# Side-chain swaps in a nanobody against 5-carboxymethyl-2-hydroxymuconate isomerase

The target was 5-carboxymethyl-2-hydroxymuconate isomerase from Rhodobacterales.

Target sequence: MPHADLKYSPDLSFDPQAMFTAIEQTILAHDSGSGDCKCRSYPAEASNHTHLLIEISMLTKPHRDEAFTRTLRDAIAAAVKHHLTQSCYISLAITYSDAMYLTDRHDVG

Starting nanobody, numbered sequentially: QVQLVESGGGLVQVGGSLRLSCVVSGSTFSLYVIGWYRQAPGKRREMVADIIGLSLTYYAGSVKGRFTISRDNAKKTSYLQMNNVKPEDTGVYYCRLLTASTYWGQGTQVTVSS

Predicted complex (target, then binder):
């Protein structure tokens, strides 16, 4: 149940659906049991510098150790850079859930 | 102990075809981020093609429609099919594997002659 939040300066332009697909496919390649990644983009109302901050949250699991996380972080960064045509700062953080995190599906029959 | 070995380079005439191979050894993981870069004399090393994740492929604009990247995870091999080559394609071609570290091959020379 990963989530990805893309927070960026308003002078950056990119195709958000292509970016979301790249992030999701990269996560699934490294962890096929992760399920769908829910992605969102947030252009800043005001900002300084040209930048993209990507925050990815995932469930805590034993196989998601430091080596796994470094591999995934760098793979996602590589994928994201293919969709950026402007020079910018890029920051990417992967965080893991604590015990108070709820993930659920609401279905309307 | 991860090694990348490129092969298949050489002399090719303009409009011809060439297939490059990159065999990865010493790795226990799949080739989820593998690509090809090239460097012409006096220029920086530049991306030619990448495979990222399950099936995403990316190409430099100058090679789109002419080059095709593929991989065979069972053989730990990536391929670059170069069709309709141009003089501008001349350079040393490097395989790159990205994991927790970046690994490069030693390169294979491609020379396009008229």
């Amino acid at each position: 149940m990963p989530h990805a939040d893309l927070k960026y300066s308003p002078d950056l332009s990119f195709d958000p659906q292509a970016m979301f697909t790249a992030i999701e496919q990269t996560i699934l390649a490294h962890d096929s049991g992760s399920g769908d990644c829910k992605c969102r983009s947030y252009p800043a109302e005001a900002s300084n510098h040209t930048h993209l901050l990507i925050e990815i949250s995932m469930l805590t699991k034993p196989h998601r150790d430091e080596a796994f996380t470094r591999t995934l972080r760098d793979a996602i960064a590589a994928a994201v850079k293919h969709h950026l045509t402007q020079s910018c700062y890029i920051s990417l953080a992967i965080t893991y859930s604590d015990a108070m995190y709820l993930t659920d599906r609401h279905d309307v029959g | 102990q991860v090694q990348l070995v490129e092969s298949g380079g050489g002399l090719v005439q303009v409009g011809g075809s060439l297939r490059l191979s990159c065999v990865v050894s010493g790795s226990t993981f799949s080739l989820y981020v593998i690509g090809w870069y090239r460097q012409a004399p006096g220029k920086r090393r530049e991306m030619v093609a990448d495979i990222i994740g399950l099936s995403l492929t990316y190409y430099a604009g100058s090679v789109k429609g002419r080059f095709t990247i593929s991989r065979d995870n069972a053989k730990k091999t990536s391929y670059l099919q170069m069709n309709n080559v141009k003089p501008e394609d001349t350079g040393v071609y490097y395989c790159r594997l990205l994991t927790a570290s970046t690994y490069w091959g030693q390169g294979t020379q491609v020379t396009v002659s008229s």

All complexes were modeled, and the binding outcomes drawn from them are predictions rather than measurements.

## CDR1 near target His30

The first variant was Leu31→Gly/Tyr32→Val in the binder's CDR1. Leu31 had no consistent target contact, while Tyr32 rested against target Ala29 and His30. The pair was predicted to be beneficial and became the working design. The Gly31 backbone hydrogen-bonded to target His30, and Val32 only grazed His30 and Thr71. Less bulk may have let the loop settle closer, though neither swap was tested alone.

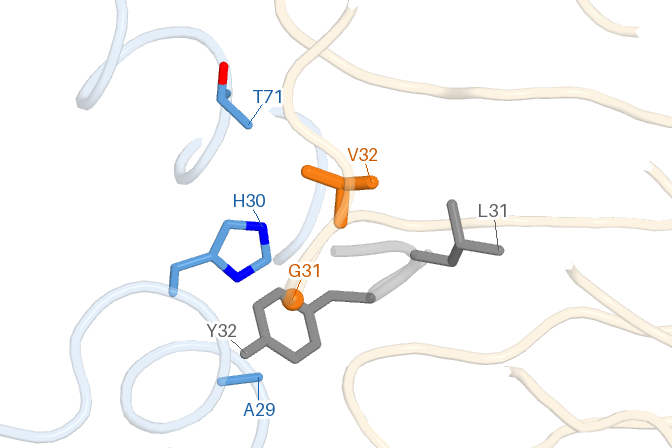
Leu31→Gly/Tyr32→Val near target Ala29, His30 and Thr71, with old side chains gray, new ones orange and target residues blue. Throughout, dashed lines are the polar contacts of just the one model drawn; the description keeps to bonds found in a majority of the models.

Gly31→Leu/Val32→Phe altered the same two positions, with their backbone hydrogen bond and light contacts. It was predicted to be strongly deleterious, and no reliable binding pose emerged. Crowding is possible but an incomplete explanation, since the starting design had docked with similarly large residues.

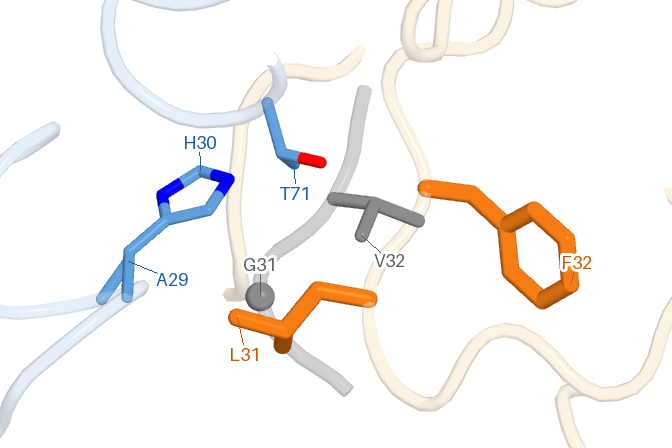
Gly31→Leu/Val32→Phe near target Ala29, His30 and Thr71.

## CDR3 and CDR2 along the target helices

In CDR3, Ala100→Lys replaced a residue whose backbone hydrogen-bonded to target Thr71. The prediction was deleterious. That bond disappeared, and the lysine merely brushed target Asp74 despite their opposite charges. The long side chain may have displaced the backbone.

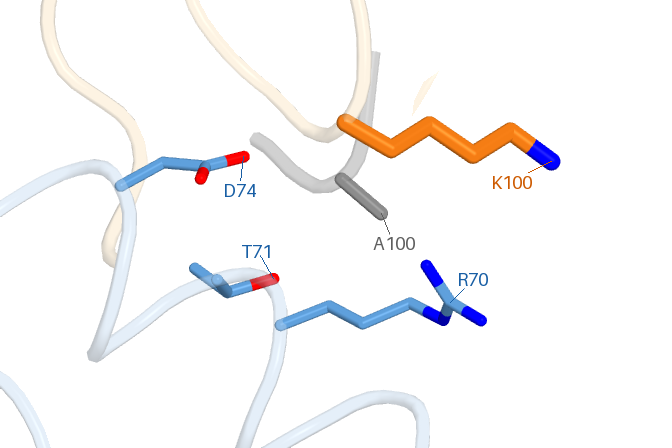
Ala100→Lys near target Arg70, Thr71 and Asp74.

Tyr58→Ser/Ala100→His combined a swap at that position with one in CDR2, where Tyr58 lay against target His82 and His83 and hydrogen-bonded to the latter. A strongly deleterious effect was predicted, and the binder could not be placed with confidence. Loss of the tyrosine ring, added bulk near target Thr71, or both could have been responsible.

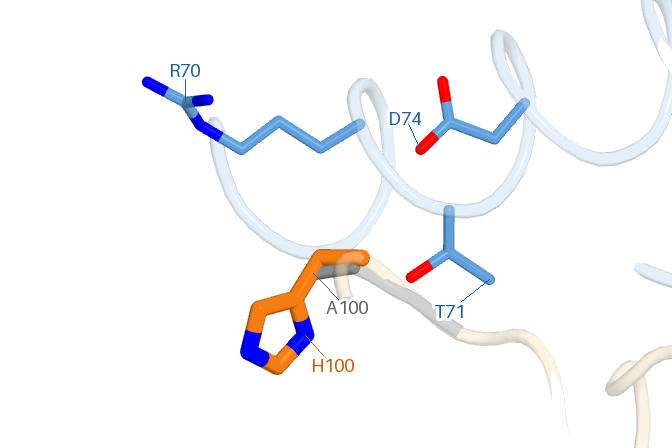
Ala100→His near target Arg70, Thr71 and Asp74, with the variant overlaid on the working design's pose.

Leu56→Ile changed a CDR2 residue that sat against target Ala22. This swap was predicted to be deleterious. Ile56 contacted target Gln25 instead, and binder Ala100 picked up a contact with target Arg70. Isoleucine branches closer to the backbone than leucine and may have been less able to reach the small, nonpolar Ala22.

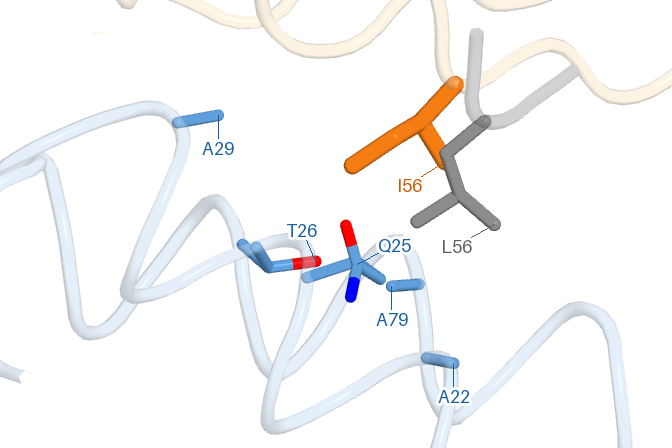
Leu56→Ile near target Ala22, Gln25, Thr26, Ala29 and Ala79.

Also in CDR2, Ile52→Tyr replaced a side chain that bridged target Thr26 and Ala79. The swap proved strongly deleterious in the prediction, leaving the docking uncertain. A rigid aromatic ring was probably too large for the space between these helical residues.

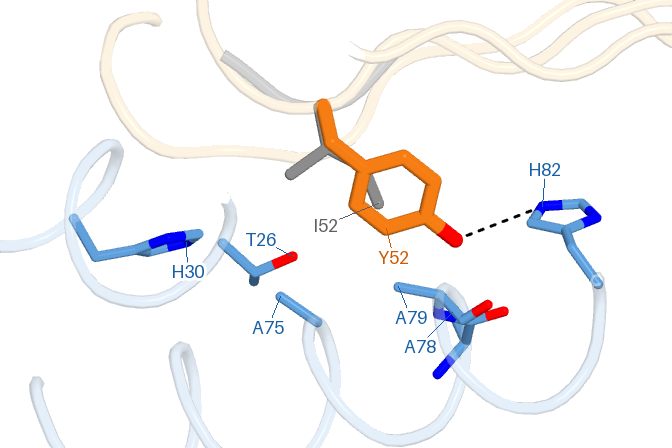
Ile52→Tyr near target Thr26, His30, Ala75, Ala78, Ala79 and His82.

Tyr58→Asn changed only the residue lying against target His82 and His83. It was predicted to be strongly deleterious and yielded no dependable pose. Asparagine can form hydrogen bonds, but it presumably lacked the reach and flat surface with which tyrosine engaged both histidines.

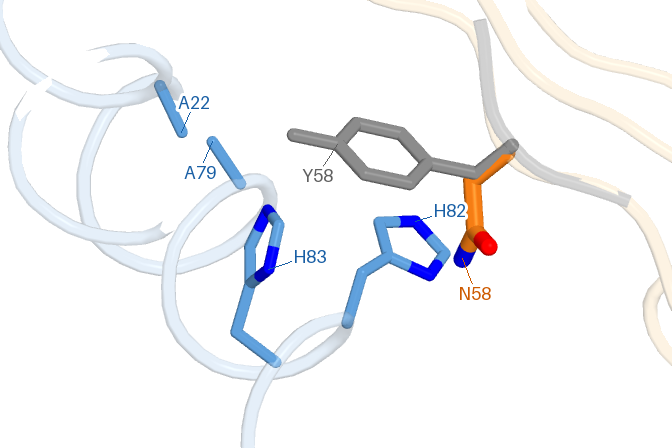
Tyr58→Asn near target Ala22, Ala79, His82 and His83, overlaid on the working design's pose.

## CDR1 and the CDR2 face

Val32→Leu lengthened the CDR1 side chain that grazed target His30 and Thr71. The modeled effect was beneficial, and the variant became the working design. Leu32 touched the same residues just as lightly, so the contacts did not explain the gain.

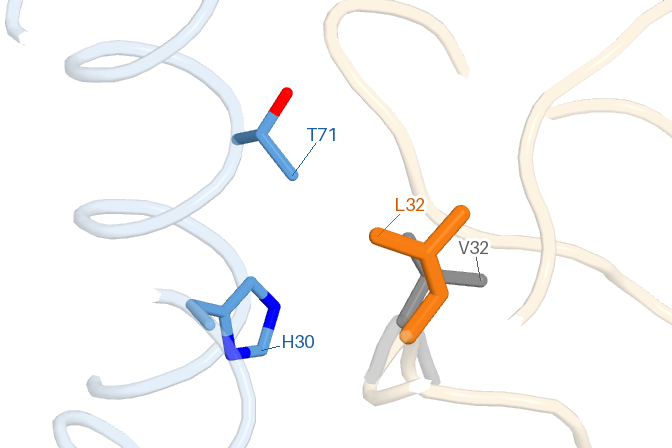
Val32→Leu near target His30 and Thr71.

Ile52→Val removed one carbon from the side chain spanning target Thr26 and Ala79. The predicted effect was strongly deleterious. Val52 kept the Ala79 contact but lost Thr26, while binder Leu54 came to rest on target Ala29. Together with the tyrosine result, this suggested a space with little tolerance for either smaller or larger residues.

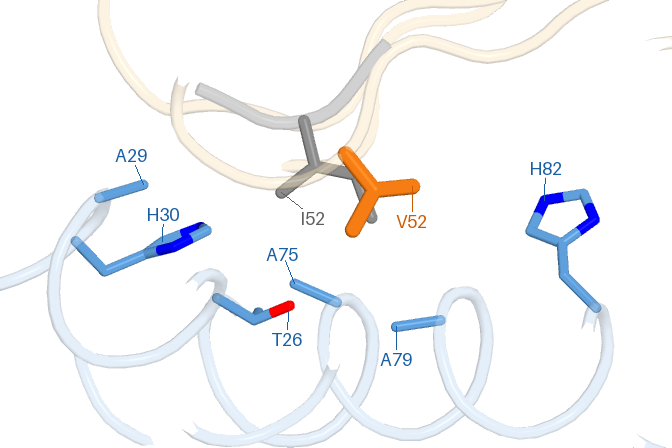
Ile52→Val near target Thr26, Ala29, His30, Ala75, Ala79 and His82.

Val33→Gly/Tyr58→His removed a CDR1 side chain that covered target Ala75 and changed the ring beside target His82 and His83. This combination was predicted to be strongly deleterious, with no trustworthy pose. Glycine offers no side chain for nonpolar packing, and histidine is shorter than tyrosine, so either swap could have contributed.

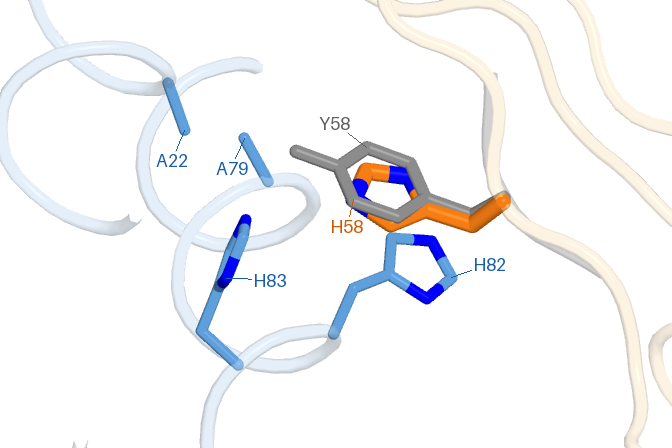
Tyr58→His near target Ala22, Ala79, His82 and His83, with the variant overlaid on the working design's pose.

Asp50→Gly/Ile52→Phe altered two CDR2 residues. Asp50 had pressed against and hydrogen-bonded to target His82, and Ile52 had contacted target Thr26 and Ala79. The modeled outcome was strongly deleterious, and the binder's position was unresolved. The variant both removed a polar partner for the histidine and put a ring where tyrosine had fared poorly, so the cost of losing Asp50 alone remained unknown.

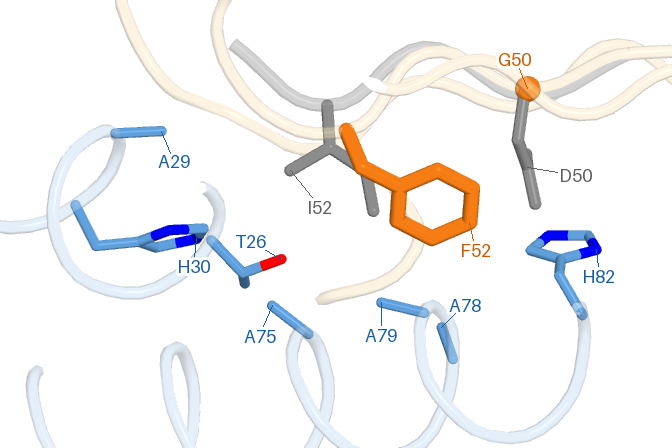
Asp50→Gly/Ile52→Phe near target Thr26, Ala29, His30, Ala75, Ala78, Ala79 and His82, overlaid on the working design's pose.

Ser30→Ile replaced a small, polar CDR1 residue that barely reached target Ala29. It was predicted to be strongly deleterious. Ile30 made the same marginal contact, and the Gly31 backbone bond to target His30, absent from the working design by then, reappeared. These contacts did not account for the loss, although a bulky, branched residue may have strained the loop.

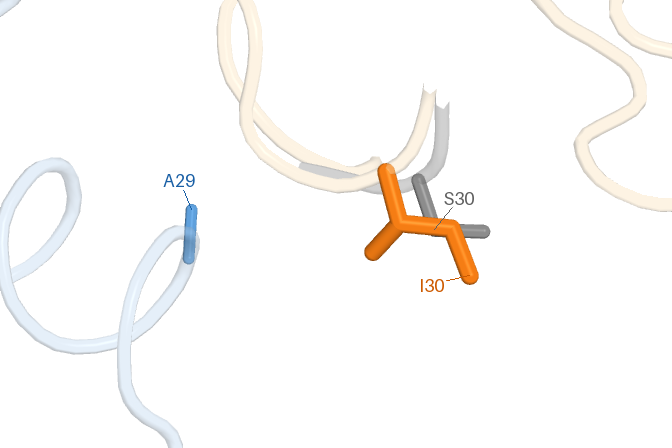
Ser30→Ile near target Ala29.

Ile52→Leu/Leu54→Pro changed the CDR2 residue against target Thr26 and Ala79, along with a neighbor that had no stable contact. The prediction for the pair was strongly deleterious. Leu52 left Thr26, touched target Ala78 and Ala79, and formed a backbone hydrogen bond to target His30, while Pro54 met target Ala29. Binder Leu56 moved from target Ala22 to Thr26, Tyr58 added target Ala79, and Ala100 lost its bond to target Thr71. Such widespread changes suggested that the binder had shifted, and that the new contacts did not compensate for those lost.

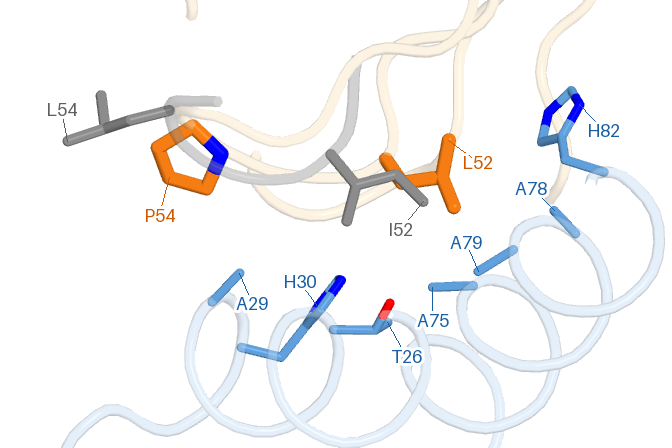
Ile52→Leu/Leu54→Pro near target Thr26, Ala29, His30, Ala75, Ala78, Ala79 and His82.

## Around target Asp74, the histidine pair and the interface rim

Tyr58→Leu/Leu98→Arg replaced the binder's tyrosine at target His82 and His83 and the CDR3 leucine lying against target Asp74. It was predicted to be strongly deleterious, and no convincing pose was found. Arginine could in principle pair with aspartate, but any such benefit may have been masked by the loss of the ring and hydroxyl at position 58.

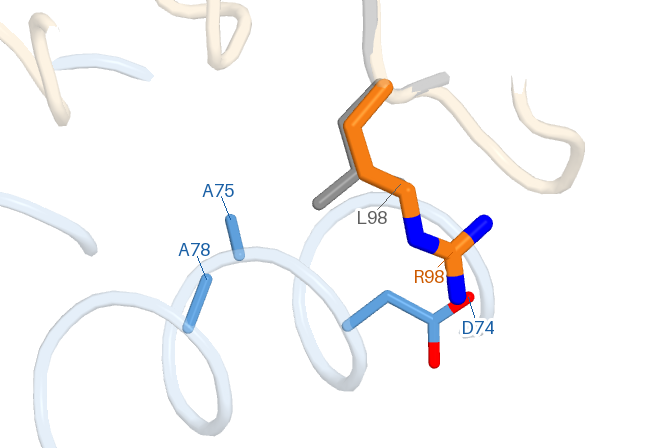
Leu98→Arg near target Asp74, Ala75 and Ala78, with the variant overlaid on the working design's pose.

Leu98→Ile/Ser101→Gly changed that same CDR3 leucine and a serine with no persistent target contact. The pair was predicted to be beneficial and was carried forward as the working design. Ile98 stayed against target Asp74, Gly101 lightly touched it, and Ala100 gained a contact with target Ala67. The loop may have fitted the helix more closely, although the two contributions could not be separated.

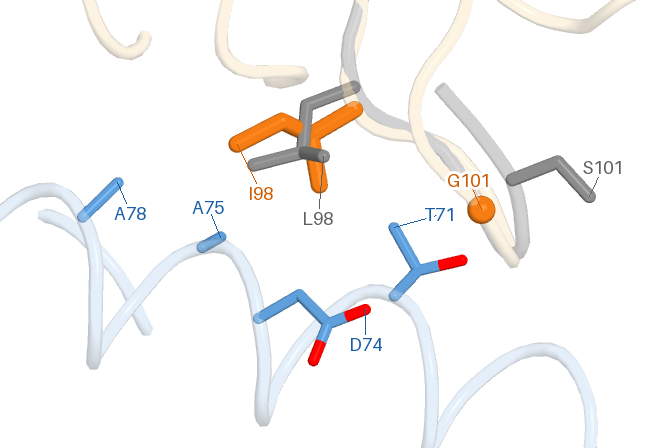
Leu98→Ile/Ser101→Gly near target Thr71, Asp74, Ala75 and Ala78.

Ser30→Ile/Ser55→Asn replaced the CDR1 serine that skimmed target Ala29 and a CDR2 serine without a regular partner. Modeling predicted a strongly deleterious effect. Ile30 still only skimmed Ala29, and Asn55 brushed target Gln25. Binder Val33, Ile52 and Leu54 gained contacts with target Ala78, His82 and Ala29, respectively, but Ile52 lost target Thr26 and Ala100 lost target Ala67. Ser30→Ile had been costly by itself, so Asn55 need not have been at fault.

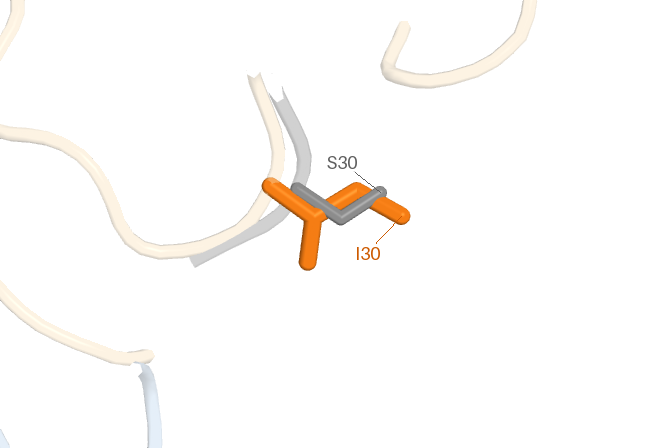
Ser30→Ile, with no target residue close enough to be drawn.

Leu56→Arg/Tyr58→Phe changed the CDR2 contact with target Ala22 and removed the hydroxyl from the ring that hydrogen-bonded to target His83. The variant was predicted to be strongly deleterious and could not be docked reliably. A long, charged residue beside alanine, the missing hydroxyl, or both might explain this.

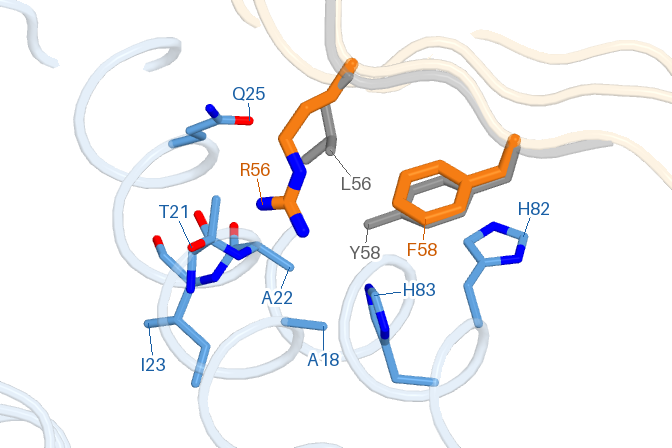
Leu56→Arg/Tyr58→Phe near target Ala18, Thr21, Ala22, Ile23, Gln25, His82 and His83, overlaid on the working design's pose.

## The resulting interface

The best design overall carried Leu31→Gly/Tyr32→Leu/Leu98→Ile/Ser101→Gly. It was predicted to bind far better than the starting nanobody, and its interface was modeled with confidence.

Final sequence: QVQLVESGGGLVQVGGSLRLSCVVSGSTFSGLVIGWYRQAPGKRREMVADIIGLSLTYYAGSVKGRFTISRDNAKKTSYLQMNNVKPEDTGVYYCRLITAGTYWGQGTQVTVSS

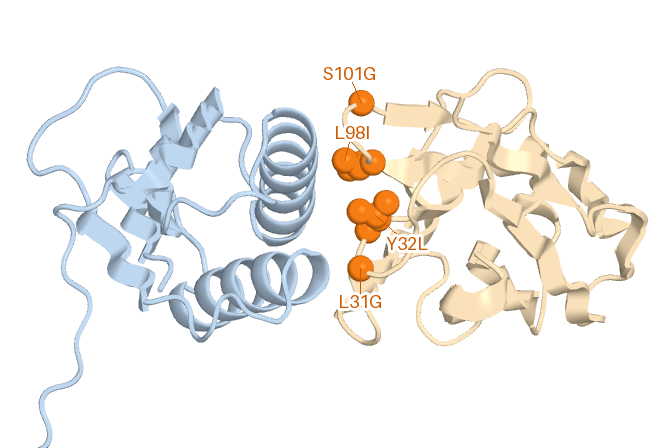
The final complex, with the target pale blue, the binder pale orange and side chains that differ from the start as orange spheres.

The predictions favored a binder that covered the target's alanine-rich helices with closely fitting aliphatic residues: Ile52 across target Thr26 and Ala79, Leu56 on target Ala22, Val33 on target Ala75 and Ile98 against target Asp74. Target His82 and His83 were met by the ring and hydroxyl of binder Tyr58, and His82 also by Asp50 and framework Met47. Every variant lacking Tyr58 lost a reliable pose, though only asparagine was tested alone. Met47 was never varied, and Val33 and Asp50 only in pairs.

In CDR3, the models preferred a small Ala100, touching target Ala67 with its backbone bonded to target Thr71, followed by Gly101 in combination with Ile98. In CDR1, they favored Ser30, Gly31 and a medium-sized aliphatic Leu32, although these made little direct contact.

The predictions argued against shrinking Ile52 or making it aromatic, replacing Tyr58, putting isoleucine at position 30 or 56, and enlarging Ala100. No variant that introduced a positive charge helped, even near target Asp74, and new contacts did not rescue variants that gave up established ones.